# Side-chain preferences at the interface of a minibinder and a bacterial cupin

The target was a bacterial cupin, with the sequence: MDNRSHREFHPVDPDDGWQVPSGYPDGIQQKVLAGGLDEGGRRGLRTRLLRFDPGSFTTRPFVHDYWEEVVLVSGDLEVGGQPFTPLTYACRPPGVAHGPFRSVGGCVLFEVHYFGPGEGDPA

The starting design was a 68-residue minibinder: QSRRERLEEEDSKISRELFRLFYELLKYRREAKRNGSEDAAKAAAEIEAKLAQLERRMREVIKQLMAL

The predicted pose of the binder on its target:
């Protein structure tokens, strides 16, 4: 079940709760703010921060079976050779490959992940 | 054309090729999983090898860009 009880404004701890997500290099870490995904069961909602250390990059594109909405909140991000600055938004339906990513100065992304109504089924 | 510009062009070219090959890899992996095709599994393995080579070159290009 969804772990999204009411929480008012509270500080996000800058040092705790960061983990390298599966399939990511060490310089890219997530901090889950609310919820979680059951990818096998195709259920759930996750809100997270994704942080790139300066000079971090990925080489291979990403693809996943959940919807992803993303805002570049701070720093710099290059995607497929194109640079972006805050505020920049992306909405990715399931199955859409995206990346690769690079951040020269480091960046923070705010991301929401979910399995929508059956209409968002990939392919 | 400056060295930075050449490296940036190569970075972009590698990124586009990685994207193209990644879609091909997904296609063959799905086919192999759905019907057990050995030909599709072999094609996926060949694409995986090409991706690994491009990933090594991409890392080298990014390293050189960071040194400028």
């Amino acid at each position: 079940m969804d772990n999204r009880s009411h929480r008012e404004f509270h500080p996000v701890d800058p040092d705790d709760g960061w983990q390298v997500p599966s399939g990511y290099p060490d310089g890219i870490q997530q901090k889950v703010l609310a919820g979680g995904l059951d990818e096998g069961g195709r259920r759930g909602l996750r809100t997270r921060l994704l942080r790139f250390d300066p000079g971090s990059f990925t080489t291979r594109p990403f693809v996943h079976d959940y919807w992803e909405e993303v805002v570049l909140v701070s720093g710099d991000l290059e995607v497929g050779g194109q640079p972006f600055t805050p505020l920049t938004y992306a909405c990715r339906p399931p199955g859409v490959a995206h990346g690769p990513f690079r951040s020269v100065g480091g960046c923070v992304l705010f991301e929401v992940h979910y399995f929508g109504p059956g209409e968002g089924d990939p392919a | 054309q400056s060295r930075r510009e050449r490296l940036e062009e190569e970075d972009s070219k590698i990124s586009r090729e990685l994207f193209r090959l990644f879609y091909e890899l997904l296609k063959y992996r799905r086919e192999a999983k759905r019907n057990g095709s050995e030909d599709a599994a072999k094609a996926a393995a060949e694409i995986e090898a090409k991706l690994a080579q491009l990933e090594r070159r991409m890392r080298e290009v990014i390293k050189q860009l960071m040194a400028l």

The site lay in the target's loops and included Gly55, Phe57, Thr59, Arg60, Pro61, Val63, Gly95, Ala97, Pro100 and Arg102. The binder met it with two helices. Binding was judged from the interfaces of predicted structures, so neither structures nor outcomes were measured. Each design was built from and compared with the running best, initially the starting design.

## Contacts around the target's Arg60 and Arg102

Asp11 to Asn with Glu55 to Leu was expected to lower affinity sharply. In helix 1, Asp11 had formed a salt bridge with the target's Arg102, while lying near the like charge of Glu78. In helix 2, Glu55 had hydrogen-bonded to the target's Thr59 and paired with Arg60. Neither neutral replacement could keep a salt bridge, and no reliable pose emerged.

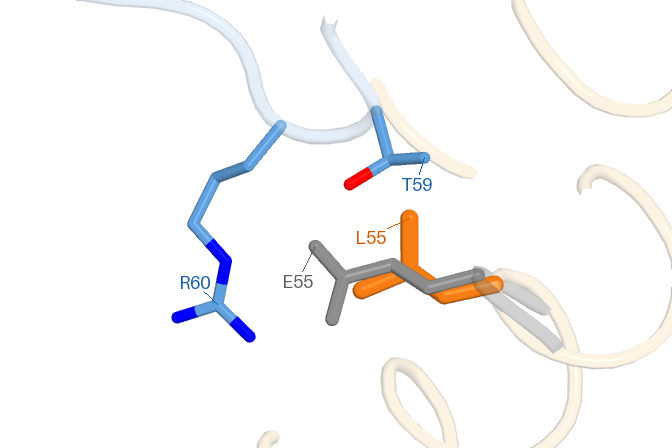
Glu55 to Leu, overlaid on the earlier pose beside target Thr59 and Arg60, with the old side chain gray, the new one orange and target residues blue. Dashes in these pictures mark polar contacts in a single prediction; some don't hold up in repeat predictions, and the text doesn't count them.

Carrying Phe19 to Tyr and Glu48 to Met, the binder was impaired in predicted binding. Phe19, in helix 1, had rested against the target's Pro61 and residues Ala97 to Gly99, while Glu48, in helix 2, had paired with Arg60. The pose became uncertain, and either the added hydroxyl or the lost charge could have been responsible.

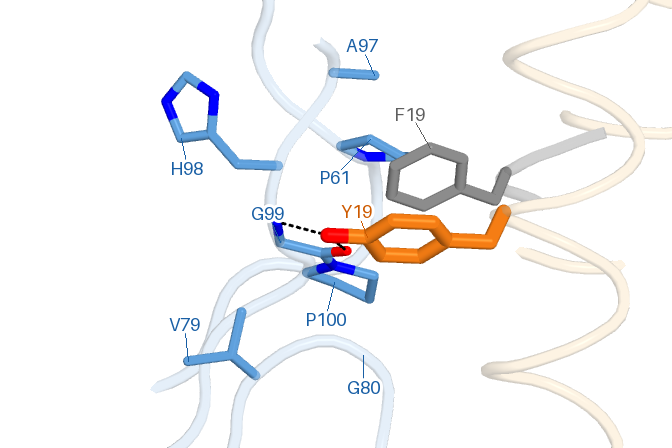
Phe19 to Tyr near target Pro61, Ala97, His98, Gly99 and Pro100.

For Leu18 to Glu with Glu48 to Ile, predicted affinity fell steeply. Leu18, in helix 1, had only grazed the target's Thr59. The binder could not be placed with confidence, and the new acid evidently did not make up for the one removed beside Arg60.

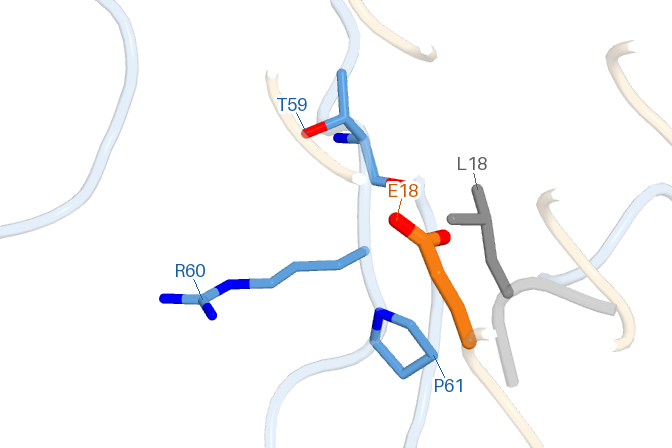
Leu18 to Glu near target Thr59, Arg60 and Pro61.

Glu48 to Pro and Arg59 to Ala, when placed in the running best, shifted modelled binding very unfavorably. The binder's Arg59, in helix 2, had lain against the target's Phe57 and Thr59, which alanine would struggle to reach. Proline removed the charge at position 48 and may also have distorted the helix. No dependable complex was obtained.

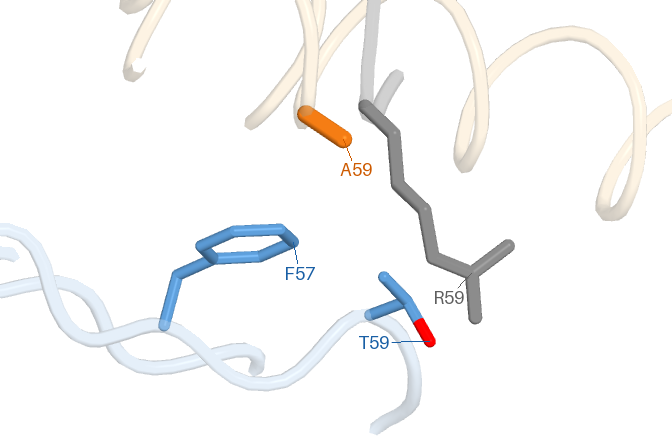
Arg59 to Ala near target Phe57 and Thr59.

The binder with Ser12 to Asn and Glu48 to Trp was predicted to bind far less avidly than the running best. Ser12, in helix 1, had made no consistent contact. Although the pose was again unresolved, suspicion fell on the loss of Glu48, since a bulky indole could not replace its salt bridge to the target's Arg60.

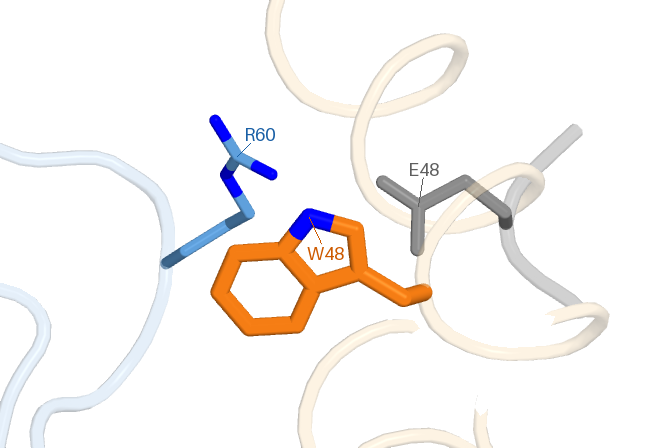
Glu48 to Trp beside target Arg60.

## The face of helix 2

Leu51 to Trp with Ile62 to Leu was expected to reduce affinity greatly. Leu51 had leaned on the target's Arg60, and Ile62 on Phe57 and Arg102. Both positions stayed hydrophobic, which suggested that size or shape mattered, but without a trustworthy pose neither mutation could be singled out.

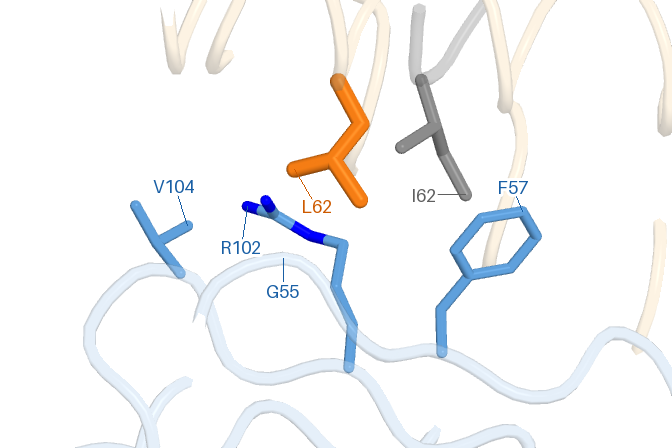
Ile62 to Leu near target Gly55, Phe57, Arg102 and Val104.

With Asp11 to Glu and Glu55 to Arg, the binder was severely impaired in predicted binding. Position 11 kept its charge on a longer side chain, whereas position 55 turned positive where it had paired with the target's Arg60. Repulsion was a plausible cause, though no convincing pose was available to show it.

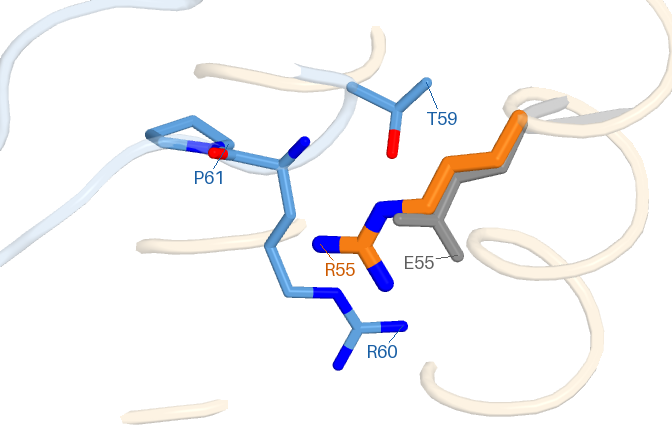
Glu55 to Arg, overlaid on the earlier pose beside target Thr59, Arg60 and Pro61.

For Glu55 to Asp with Met58 to Leu, predicted affinity rose steeply, and this design became the running best. The shorter Asp55 kept both the hydrogen bond to the target's Thr59 and the salt bridge to Arg60. Leu58 stayed against Thr59 but gave up methionine's contact with Pro100.

Helix 1 also changed its contacts: Leu18 settled against the target's Thr59 and Arg60, and Arg30 hydrogen-bonded to the backbone of Gly95, while Phe22 left Arg60 and Ala97. The more compact side chains may have let the binder seat better, but their contributions could not be separated.

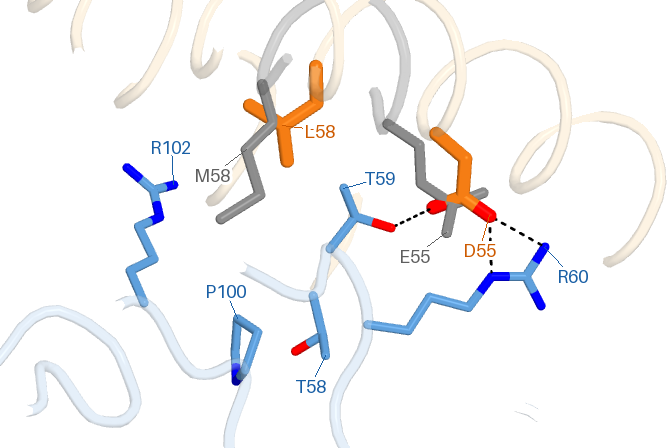
Glu55 to Asp and Met58 to Leu near target Thr59, Arg60, Pro100 and Arg102.

## Where both helices met the loops

Ser15 to Ile and Arg59 to Thr, introduced together, shifted modelled binding unfavorably. Ser15, in helix 1, had been at the fringe of the target's Arg102, whereas isoleucine lay against Gly80. The binder's new Thr59 touched Phe57 but not the target's Thr59. The contacts recently gained by Leu18 and Arg30 disappeared, suggesting that helix 1 had been displaced.

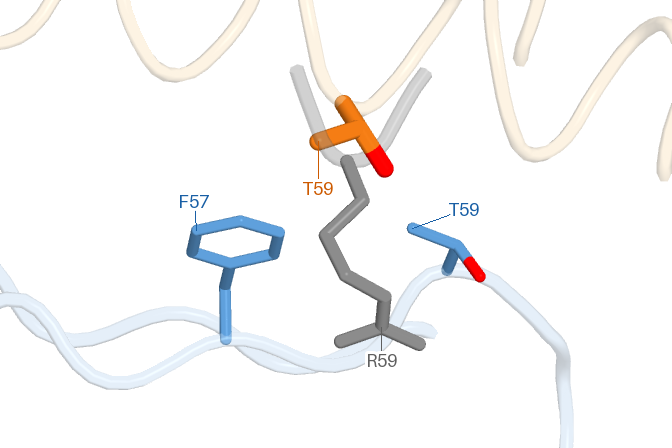
Arg59 to Thr near target Phe57 and Thr59.

The binder with Ser15 to Ile and Leu18 to Ile was predicted to bind less avidly than the running best. Ile15 again met the target's Gly80, and Ile18 touched Pro61 instead of Thr59 and Arg60. Arg30 and Asp55 lost their hydrogen bonds to the target. A larger residue at position 15, shared with the preceding design, may have pushed the helices out of place.

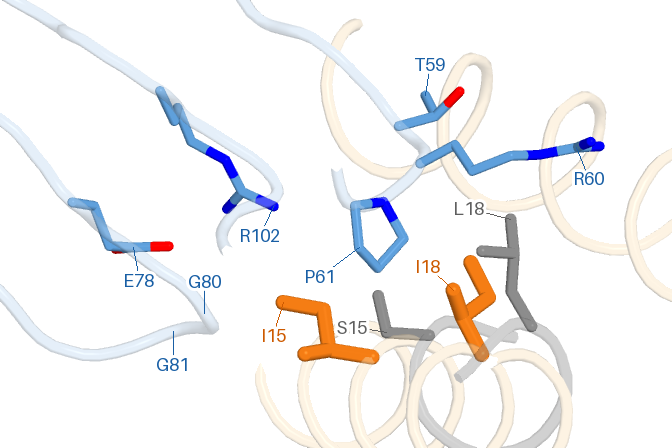
Leu18 to Ile and Ser15 to Ile near target Thr59, Arg60, Pro61, Gly80 and Arg102.

Glu48 to Ile with Leu51 to Ile was expected to weaken affinity considerably. Both original residues had engaged the target's Arg60, one through charge and the other through packing, and the variant had no reliable pose. Every replacement of Glu48 had thus accompanied a predicted loss, though always alongside another mutation.

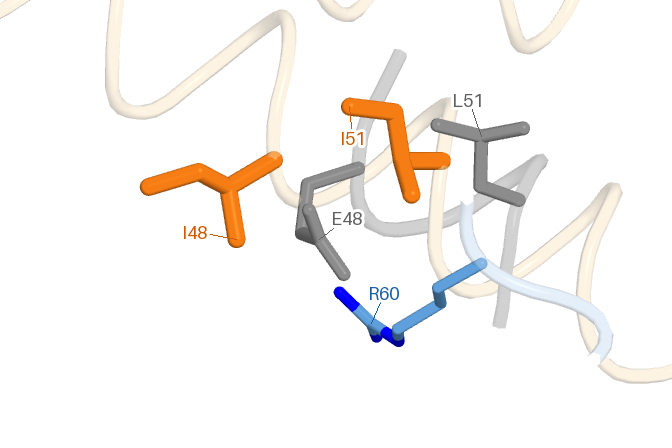
Leu51 to Ile and Glu48 to Ile beside target Arg60.

Carrying Ser15 to Glu and Leu58 to His, the binder was greatly impaired in predicted binding. Glu15 formed a salt bridge with the target's Arg102 and touched Pro100, while His58 hydrogen-bonded to Arg102 and the backbone of Thr59. However, Leu18 lost Thr59 and Arg60, and Leu51 lost Arg60. The new polar contacts apparently did not repay the lost packing and the cost of shedding water.

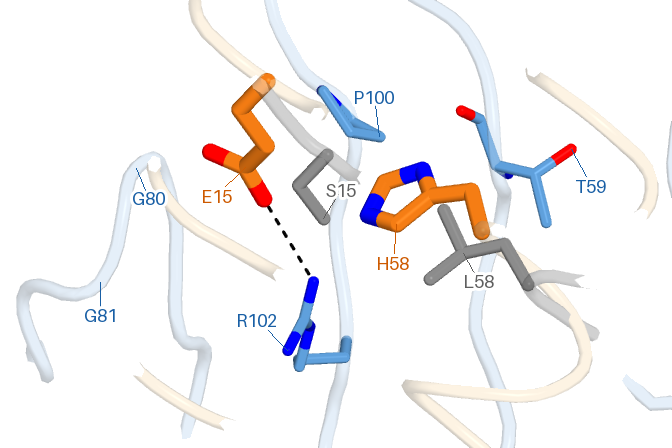
Leu58 to His and Ser15 to Glu near target Thr59, Pro100 and Arg102.

For Tyr23 to Ala with Leu51 to Val, predicted affinity dropped markedly. Tyr23, in helix 1, had covered the target's Ala97, whereas alanine made no lasting contact. Val51 still reached Arg60, and the binder's Arg59 gained a hydrogen bond to the target's Thr59, but Leu18 lost its packing. Trimming both side chains probably left too little surface in contact.

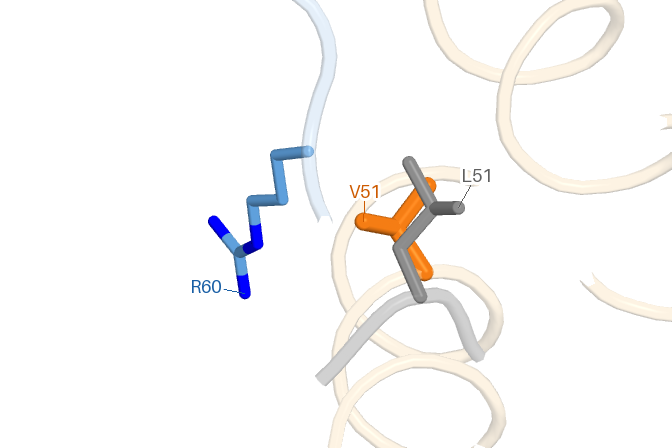
Leu51 to Val beside target Arg60.

## The end of helix 2 and the packing of helix 1

Arg59 to Thr and Met66 to Gln, when placed in the running best, shifted modelled binding favorably, and both were carried forward. Met66 had rested on the target's Gly55 and Phe57, whereas glutamine hydrogen-bonded to the backbone of Gly55, a natural partner for an amide. The binder's Thr59 kept the contact with Phe57. Elsewhere, Ser15 gained a hydrogen bond to the target's Arg102, and Phe22 returned to Arg60. Arg59 to Thr had earlier accompanied a predicted loss, so the result seemed to depend on its partner mutation.

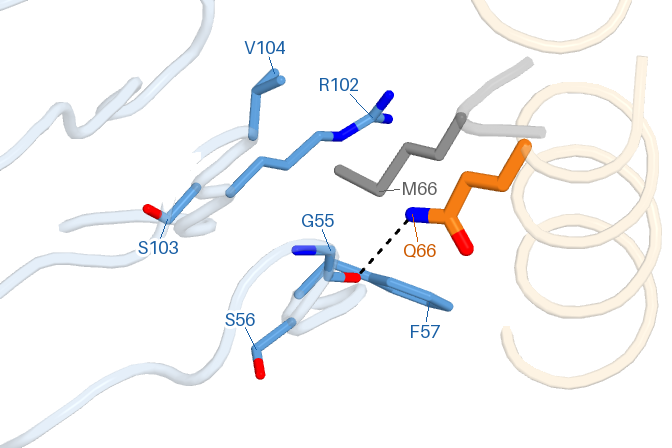
Met66 to Gln near target Gly55, Ser56, Phe57 and Arg102.

The binder with Phe19 to Ile and Arg57 to Gln was predicted to bind more avidly, and it became the running best. By then Phe19 had been touching the target's Pro61 and Pro100, and isoleucine kept only Pro100. The binder's position 57, in helix 2, made no regular contact before or after. The contacts did not explain the gain.

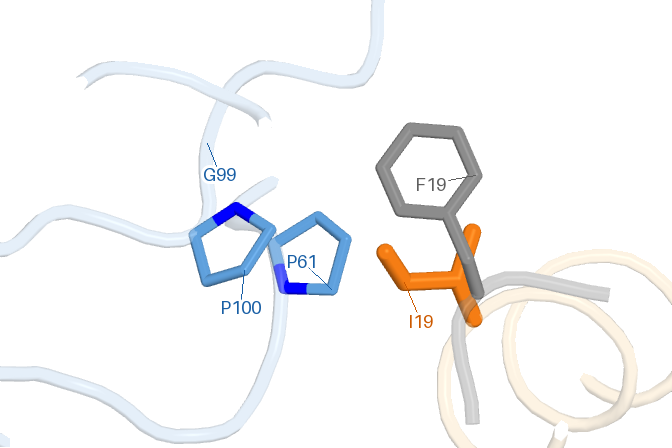
Phe19 to Ile near target Pro61, Gly99 and Pro100.

Leu18 to Met with Leu26 to Phe was expected to lower affinity substantially. Met18 kept the target's Thr59 but lost Arg60. Leu26, in helix 1, had only brushed Val63 and Ala97, whereas phenylalanine pressed on Val63 and Gly95. Arg30 lost its hydrogen bond to Gly95, perhaps crowded out by the ring, and Asp55 no longer packed against Arg60.

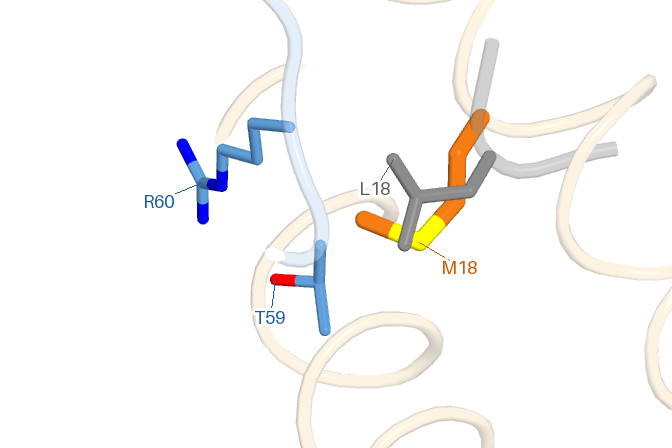
Leu18 to Met near target Thr59 and Arg60.

## The resulting interface

The best design overall combined Phe19 to Ile, Glu55 to Asp, Arg57 to Gln, Met58 to Leu, Arg59 to Thr and Met66 to Gln. Its interface was confidently modelled, and it was predicted to bind far better than the starting design.

Its sequence was: QSRRERLEEEDSKISRELIRLFYELLKYRREAKRNGSEDAAKAAAEIEAKLAQLDRQLTEVIKQLQAL

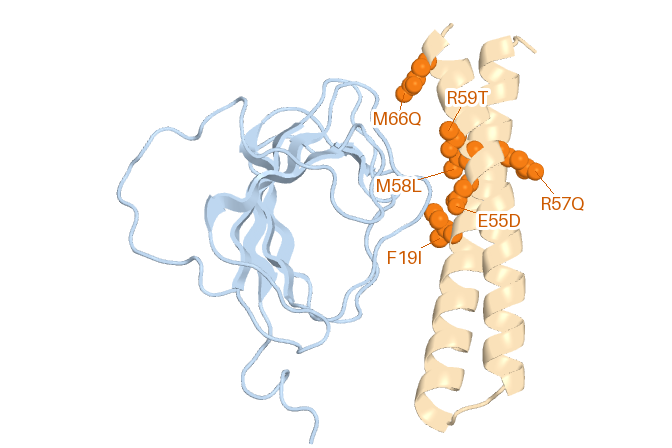
The final complex, with the target pale blue, the binder pale orange and side chains that differ from the start as orange spheres.

The predictions favored a binder organized around the target's Thr59 and Arg60. Acids at binder positions 48 and 55, with aspartate at 55, paired with Arg60, while leucines at 18, 51 and 58 and Phe22 supplied the surrounding packing. The target's Arg102 was met by Asp11 and a small, polar Ser15. The binder's Ile19 and Tyr23 covered Pro100 and Ala97, and its Thr59 and Ile62 covered Phe57. At the edges, Arg30 and Gln66 hydrogen-bonded to the backbones of target Gly95 and Gly55.

The predictions disfavored designs that removed the acid at binder position 48 or 55, enlarged Ser15 or Leu26, trimmed Tyr23, replaced Leu18 or Leu51, or put histidine at 58. Because mutations came in pairs, these preferences remained inferences. Taken together, they favored preserving the charge pairing and packing around the target's Arg60 over adding new contacts at their expense.